# Minibinder variants against a bacterial DNA alkylation repair enzyme

The target is a bacterial DNA alkylation repair enzyme: MKTYTLDDLIIKEHLLELAEKGNKPFTESLNPGVEHVLGIRVPDLRRLAARIARTDWERFLETSDTFYMEERMLYGMVLGCIRPDEDLEVYLHRVTCFVWMINSWSVCDTFKFAGGQRFVDRHAGRLWEYLKQWMNADGEYEVRFGVVMSMSYFVDEAHLEELLACYDSIRHEGYYVKMAVAWALSVCFVKFPERTMEYLKNNSLDTFTYNKTLQKIVESCRVDKDTKTLIRSMKRPSDKQRNVME

The starting minibinder: MTALELLERYDLNDPEDVKKFAQYIKEHPEVLNDPFLATLESALGGNPDDPDQVEELQLDAIHFMDKINR

In silico complex, binder last:
């Protein structure tokens, strides 16, 4: 199998050059426990991904290493820049290979489907089932991927009821899953405040995720002052707070 | 104003609020004594119209808020 090069350099050489302009300590501080972080700026990675997508990007995907966090980010970004395969299942297999390499929320949250919302709308039935499959997976970042992508592409009238049901049913104990669910529900609240309020008054969320959802809603400048006051009043006592009150 | 208070004031999921956030920092450079805000301003590169820089700022803010709320 031939190596992939871009302008006569291997990808690691490009990444090391971009790392000189980055901020490794800051990126590490946001990604605790993630090894081999270069700290490359997202705009620089996206420009590199766009360059790769205009070349033999299949060779890039076949030969890409996953040693650096930014190699994993770049893989996902390239999948967002190409023309999707004519067979949707081939493209989704490539996305699946990417999901299995996610080792941080930076890798997870920078993924975008090729063609954006227009592509997702064209394939909505299949992509909706695909994301629900991830939300039911065992891995922390597999579930986060399903949640964050569903939030990015499917918060609309047609999917809201199923979204709320999916988020309500997630039982994964991972912190990055719980925070993704809280984030997604806050987006649902901003766009569909009346229905999401009904959901928040009658749901099966664990107390941590529920209270974080309320916190993210209160933090939003899109929510009026009276609504924030109501939301603050809905906070559930945590196990720690309940023990103190006893 | 602390980093947390400023991030609560501006919805960095909204591109217009990103512009207001950048403008506030320009008008109140003393907030850059907070190392996190200094890094966010540097990441923005002084151009809130660049969608890739806006993306980076948005994700960094969301990840920062989730990290400190742990």
């Amino acid at each position: 199998m031939k190596t992939y090069t871009l302008d006569d350099l291997i990808i690691k050489e490009h990444l090391l050059e971009l790392a000189e302009k980055g901020n490794k300590p800051f990126t590490e501080s946001l990604n605790p426990g993630v090894e081999h972080v270069l700290g490359i700026r997202v705009p620089d990675l996206r420009r590199l991904a766009a360059r790769i997508a205009r070349t033999d990007w299949e060779r890039f995907l076949e030969t890409s290493d996953t040693f650096y966090m930014e190699e994993r980010m770049l893989y996902g970004m390239v999948l967002g820049c190409i023309r999707p395969d004519e067979d949707l299942e081939v493209y989704l297999h490539r996305v699946t290979c990417f999901v299995w390499m996610i080792n941080s929320w930076s890798v997870c949250d920078t993924f975008k489907f090729a063609g954006g919302q227009r592509f997702v709308d064209r394939h909505a039935g299949r992509l909706w089932e695909y994301l629900k499959q991830w939300m039911n997976a065992d891995g922390e970042y597999e579930v986060r991927f399903g949640v964050v992508m569903s939030m990015s592409y499917f918060v609309d009238e047609a999917h809201l009821e199923e979204l709320l049901a999916c988020y309500d049913s997630i039982r994964h104990e991972g912190y990055y899953v719980k925070m993704a669910v809280a984030w997604a529900l806050s987006v649902c609240f901003v766009k569909f405040p009346e229905r999401t309020m009904e959901y928040l008054k009658n749901n099966s969320l664990d107390t941590f995720t529920y209270n974080k959802t309320l916190q993210k809603i209160v933090e939003s400048c899109r929510v009026d002052k009276d609504t924030k006051t109501l939301i603050r009043s809905m906070k559930r006592p945590s196990d720690k707070q309940r023990n103190v009150m006893e | 104003m602390t980093a947390l208070e400023l991030l609560e004031r501006y919805d960095l999921n909204d591109p217009e609020d990103v512009k207001k956030f950048a403008q506030y920092i320009k008008e109140h450079p003393e907030v850059l004594n907070d190392p996190f805000l200094a890094t966010l301003e540097s990441a923005l590169g002084g151009n809130p119209d660049d969608p890739d820089q806006v993306e980076e700022l948005q994700l960094d803010a969301i990840h920062f808020m989730d990290k400190i709320n742990r």

Every structure and binding outcome here comes from prediction, with no measurement behind it.

## The target's F26 and E219 regions

The first variant, F64W/K67L, is predicted to destabilize the complex severely. In the starting binder's helix 5, F64 grazes target L30 and K67 hydrogen bonds to the backbone of target S29. Tryptophan adds bulk, and a leucine side chain cannot make that bond. Either could matter, but the variant cannot be placed reliably on the target, so the cause is unresolved. The starting design is kept.

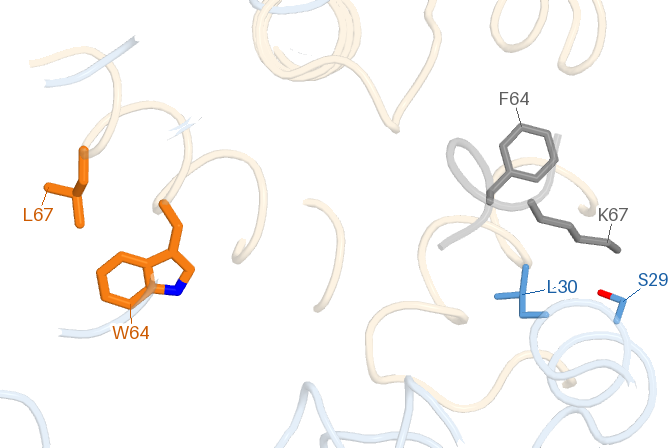
F64W/K67L laid onto the earlier design's pose near target S29 and L30, with old side chains gray, new ones orange and target residues blue. Dashes in these pictures mark polar contacts in a single prediction; only those that persist from model to model count as bonds in the text.

L4K/E8M/R9Q, in helix 1, is predicted to stabilize the complex greatly. L4 has no lasting partner, whereas K4 forms a salt bridge with target E219. M8 packs against that same glutamate, which E8 only brushes. Position 9 stays marginal, while binder N13 gains a hydrogen bond to target W183. Adding a positive charge and removing a negative one near E219 plausibly helps, although no edit is isolated. All three are carried forward.

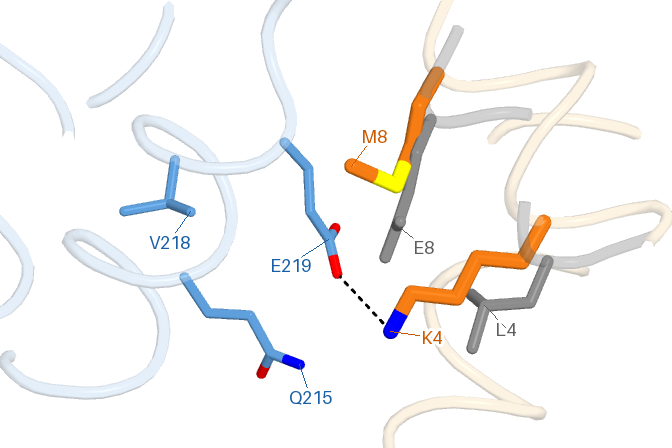
L4K/E8M beside target Q215, V218 and E219.

With T39G/F64I, predicted binding is improved. In helix 4, glycine gives up the threonine's packing against target F26. In helix 5, I64 settles against target F26 and L30, where phenylalanine makes little contact. The branched aliphatic side chain may fit this hydrophobic patch better, or glycine may make room for it. This variant becomes the best design so far.

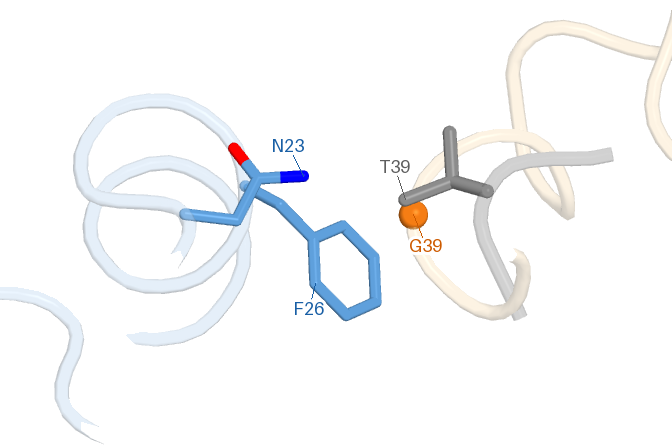
T39G beside target N23 and F26.

## The surface around target W105 and R41

Y10I/D14Y/L59M is computed to be unfavorable and is not kept. In a binder loop, I10 gains a backbone hydrogen bond with target C221, and Y14 exchanges a salt bridge to target R222 for packing against V190 and R222. In helix 5, M59 stays on target W105 but shifts from D109 to T110. Binder K4 also loses target E219, suggesting that the new contacts do not repay the lost charge pairs.

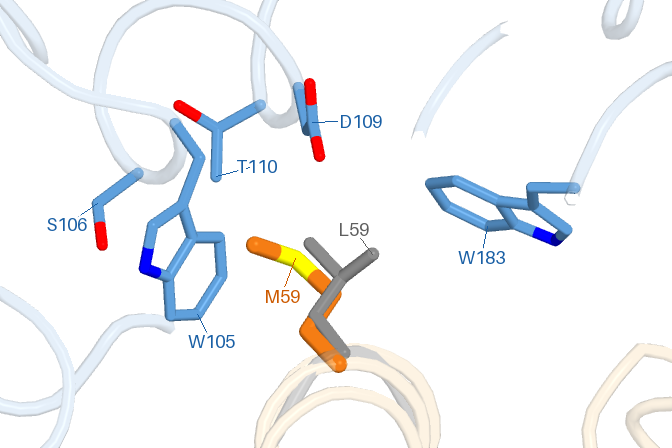
L59M among target W105, D109, T110 and W183.

Predicted binding is reduced by M8K/S42F/N69S. In helix 4, F42 extends the serine's contact with target R41 to G22, N23 and F26. K8 still lies against target E219, and S69 still hydrogen bonds to target Q215 and E219. However, binder positions 4, 60, 69 and 70 all lose some packing. Covering more surface at one site does not ensure a better interface overall.

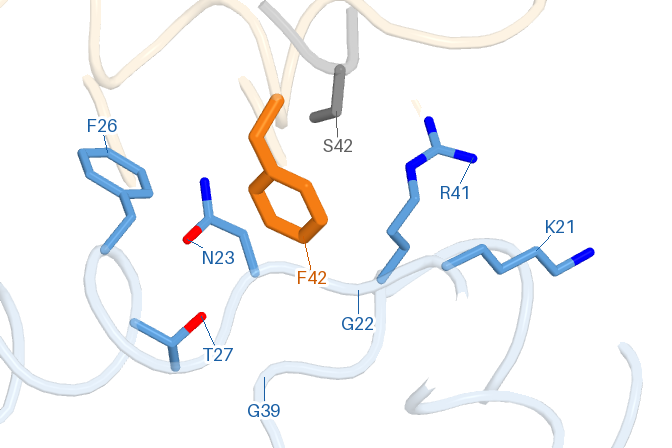
S42F near target G22, N23, F26 and R41.

K4H/M8N/E55L is predicted to be neutral, so the best design so far stands. H4 replaces the salt bridge to target E219 with a hydrogen bond, and N8 retains packing there. In helix 5, L55 forfeits the glutamate's salt bridges to target R46 and K112. Binder D52 now pairs with K112, which may compensate.

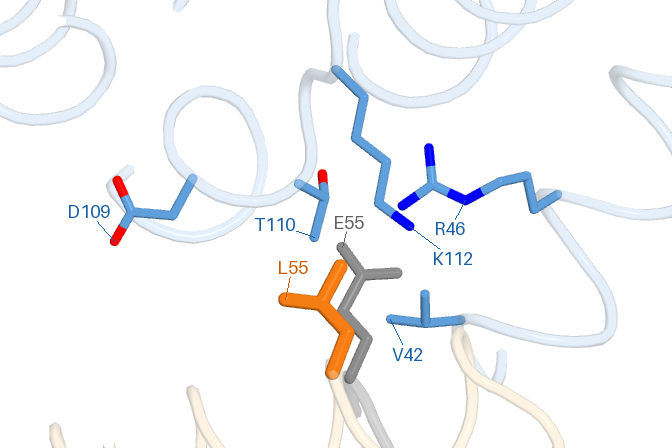
E55L near target R46, T110 and K112.

D11N/N13D/E56D is predicted to be strongly deleterious. N11 loses the salt bridge to target R222, and D13 loses the hydrogen bond to target W183. Binder E56, in helix 5, pairs with target R41 and hydrogen bonds to the V42 backbone, whereas D56 here gives up both and pairs with target R46. With polar contacts disturbed in separate regions, no single edit can be blamed.

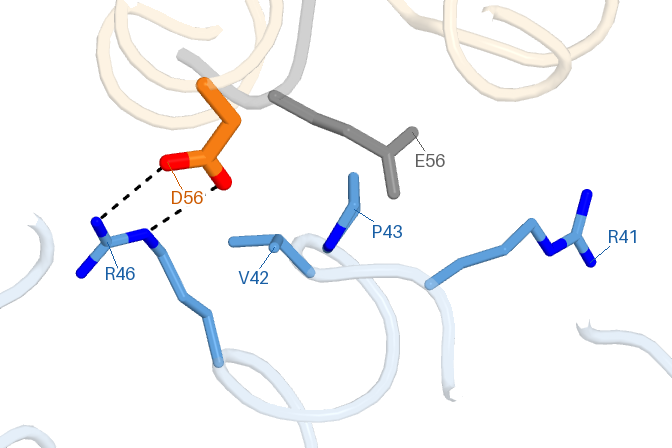
E56D with target R41, V42, P43 and R46.

The variant G39Y/Q53W/E55D is predicted to destabilize the complex. Y39 gains packing against target F26, W53 remains peripheral like the glutamine it replaces, and D55 preserves the salt bridges to target R46 and K112. Binder S42 loses its packing against target R41, but the contacts offer no clear explanation.

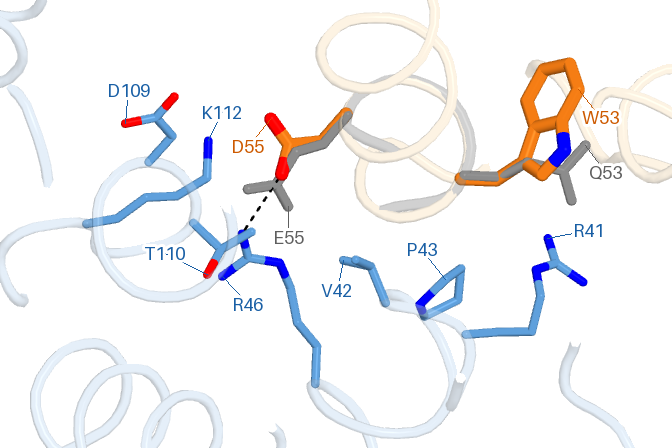
Q53W/E55D near target P43, R46 and K112.

For D17Q/E56V/N69Q, predicted binding is sharply reduced. Q17, in helix 2, loses the salt bridge to target R222. V56 still rests on target V42 and P43 but has no carboxylate for R41 or the V42 backbone. Q69 keeps its hydrogen bond to target E219 but not to Q215, and binder K4 and M8 disengage from E219. Removing acids that face arginines is a likely cause.

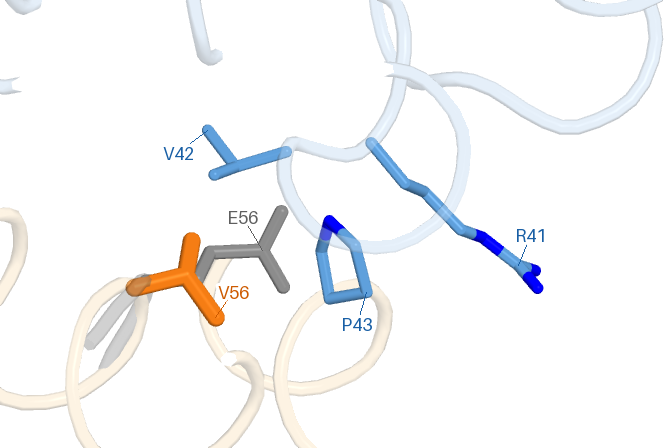
E56V beside target R41, V42 and P43.

## The charged sites at target R46, K216 and R41

D14E/D52L leaves predicted binding essentially unchanged and is not adopted. E14 only skims target R222, losing the aspartate's salt bridge, while L52 in helix 5 lies against target P43 and R46 as D52 does. The bridge from position 14 thus appears dispensable, and position 52 seems not to need a charge.

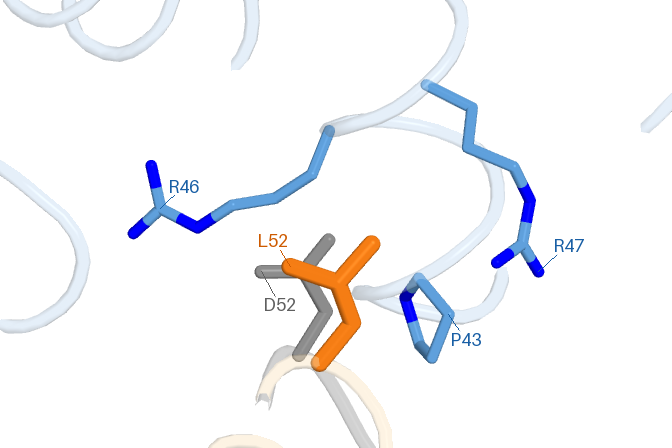
D52L beside target P43, R46 and R47.

M65Y/D66N, in helix 5, is computed to be neither favorable nor unfavorable. Y65 keeps the methionine's packing against target E219 and adds a hydrogen bond. N66 stays against target M179, with a hydrogen bond to K216 in place of a salt bridge. Both edits may be tolerated, or a gain may cancel a loss. Neither is carried forward.

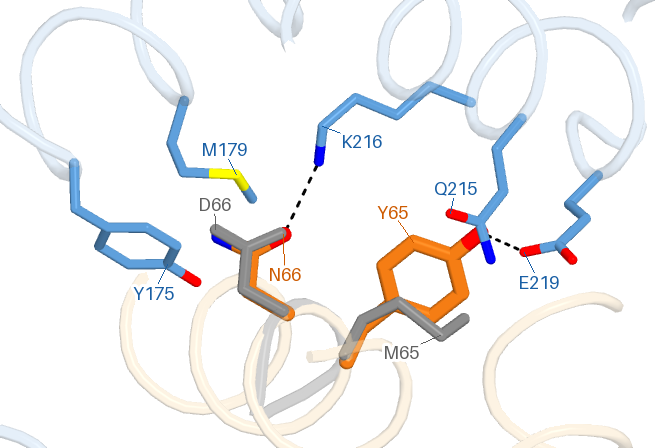
M65Y/D66N near target M179, K216 and E219.

N13R/E55P/E56D is predicted to destabilize the complex greatly. Position 13 moves its hydrogen bond from target W183 to S220, P55 loses the bridges to target R46 and K112, and D56 again turns from target R41 to R46. Binder D17 also loses its bridge to target R222. Proline may distort helix 5, and an arginine near R222 may be repelled, but these effects cannot be separated.

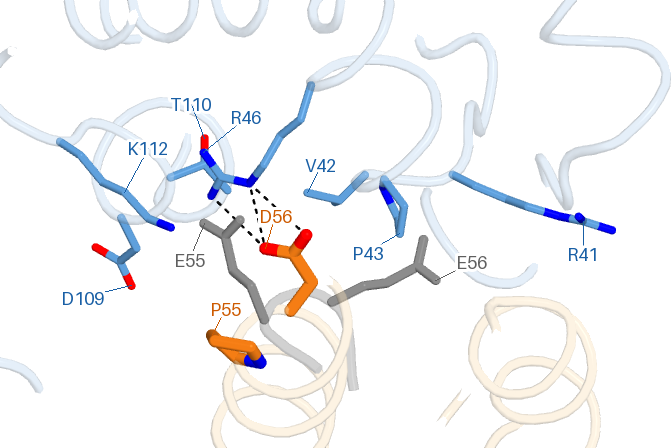
E55P/E56D near target R41, R46 and K112.

The double charge reversal E55R/E56R is computed to be highly unfavorable. The original glutamates pair with target R41, R46 and K112. No dependable bound arrangement emerges for the variant, so its contacts are unknown, though repulsion from this basic patch is a reasonable inference.

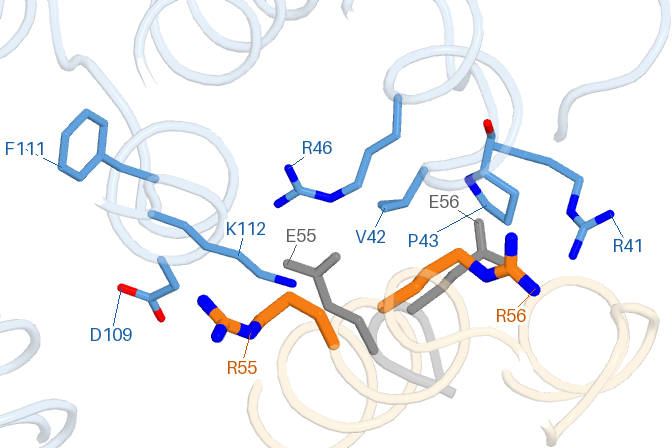
E55R/E56R laid onto the earlier design's pose near target R41, R46 and K112.

E56D/H63F is predicted to be neutral, leaving the best design so far in place. In helix 5, F63 keeps the histidine's packing against target W105 without its hydrogen bond to R144. D56 loses the bond to the target V42 backbone but this time retains the R41 salt bridge. Aspartate can therefore serve here, and the contrast with the earlier E56D variants may reflect that retained bridge or their other edits.

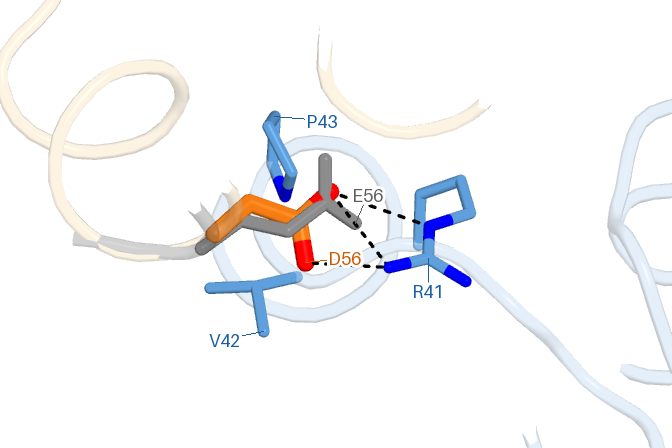
E56D beside target R41, V42 and P43.

## The hydrophobic patch at target L30

Predicted binding is about the same with G46P/D60Y. Binder position 46 lies in a loop and makes no persistent contact as either residue. Y60, in helix 5, keeps the aspartate's packing against target F26 and L30 and also reaches W105. The added aromatic surface brings no evident benefit, and the edits are set aside.

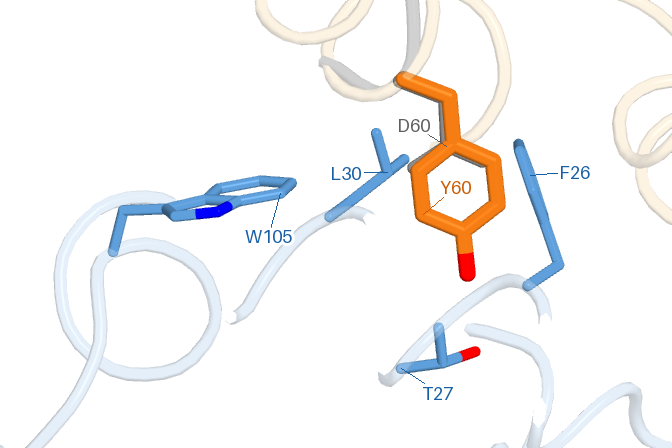
D60Y among target F26, L30 and W105.

G46D/D60N is also predicted to be neutral and is not retained. D46 finds no steady partner, and N60 stays against target L30 while losing F26. With aspartate, tyrosine and asparagine all accommodated, binder position 60 appears permissive despite lying in the interface.

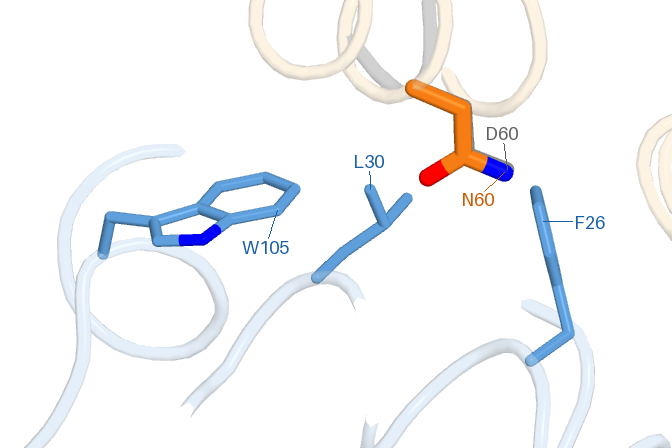
D60N among target F26, L30 and W105.

## Target R222 and the P43 region

Q9I/D17E/E56M is predicted to be deleterious. Position 9 still only brushes target C221. E17 keeps its charge yet loses the salt bridge to target R222, suggesting that side-chain length matters there. M56 preserves packing against target R41, V42 and P43 but cannot reproduce the glutamate's salt bridge or hydrogen bond. The polar losses at either position could explain the result.

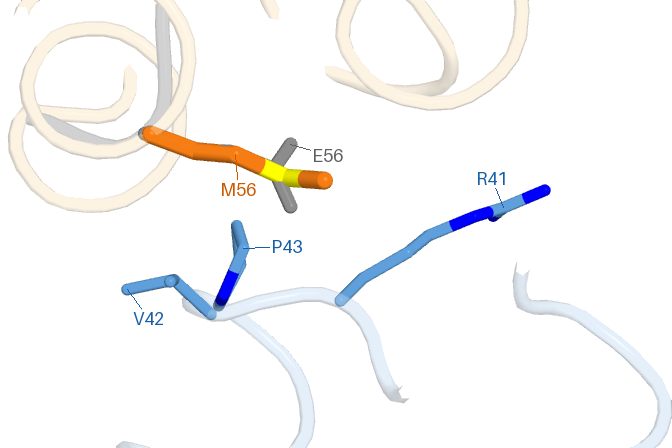
E56M beside target R41, V42 and P43.

With D17N/D52E, predicted binding is greatly reduced. E52 lies against target P43 and R46 as the aspartate does. N17 loses its salt bridge to target R222, and so does binder D14. Since position 52 accepts leucine in an earlier variant, D17N is the likelier cause, although it is not tested alone.

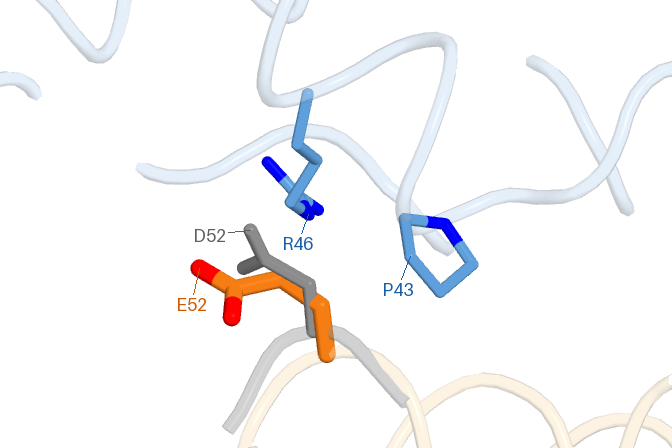
D52E beside target P43 and R46.

## The whole interface

The best design overall carries L4K/E8M/R9Q/T39G/F64I, and its predicted binding is greatly improved over the start: MTAKELLMQYDLNDPEDVKKFAQYIKEHPEVLNDPFLAGLESALGGNPDDPDQVEELQLDAIHIMDKINR

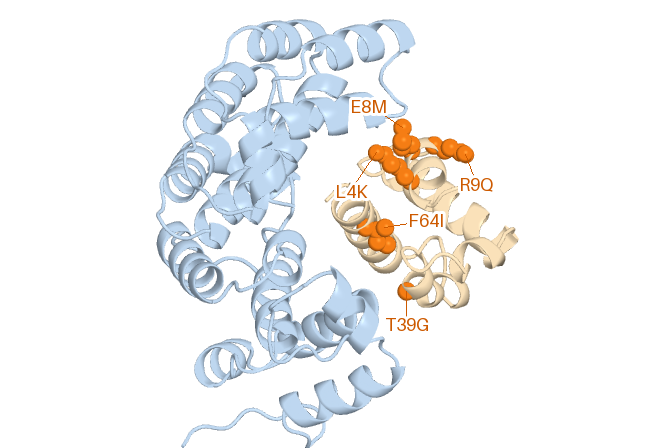
The final complex, with the target pale blue, the binder pale orange and side chains that differ from the start shown as orange spheres.

The predictions favor a binder that meets the target's arginines with well-placed acids. Target R222 is engaged by binder D11, D14 and D17, with aspartate at 17 apparently the most important: every variant that replaces it fares worse, though always alongside other edits. Target R41 favors a carboxylate at binder position 56, where glutamate also reaches the V42 backbone. Near target E219, the favored combination is lysine at 4 and methionine at 8, though histidine and asparagine are tolerated together.

Among the nonpolar contacts, the predictions favor isoleucine at 64 against target F26 and L30, accompanied by glycine at 39. Binder L40 also covers F26, while binder L59 and H63 rest on target W105 and binder I62 on target W183. Binder positions 46, 52 and 60 appear to allow varied side chains.

The predictions argue against removing the acid at 17 or 56 and against reversing the charges at 55 and 56. They also disfavor F64W/K67L and, less directly, proline at 55 or replacement of N13. Added aromatic bulk brings no predicted gain in any of these variants.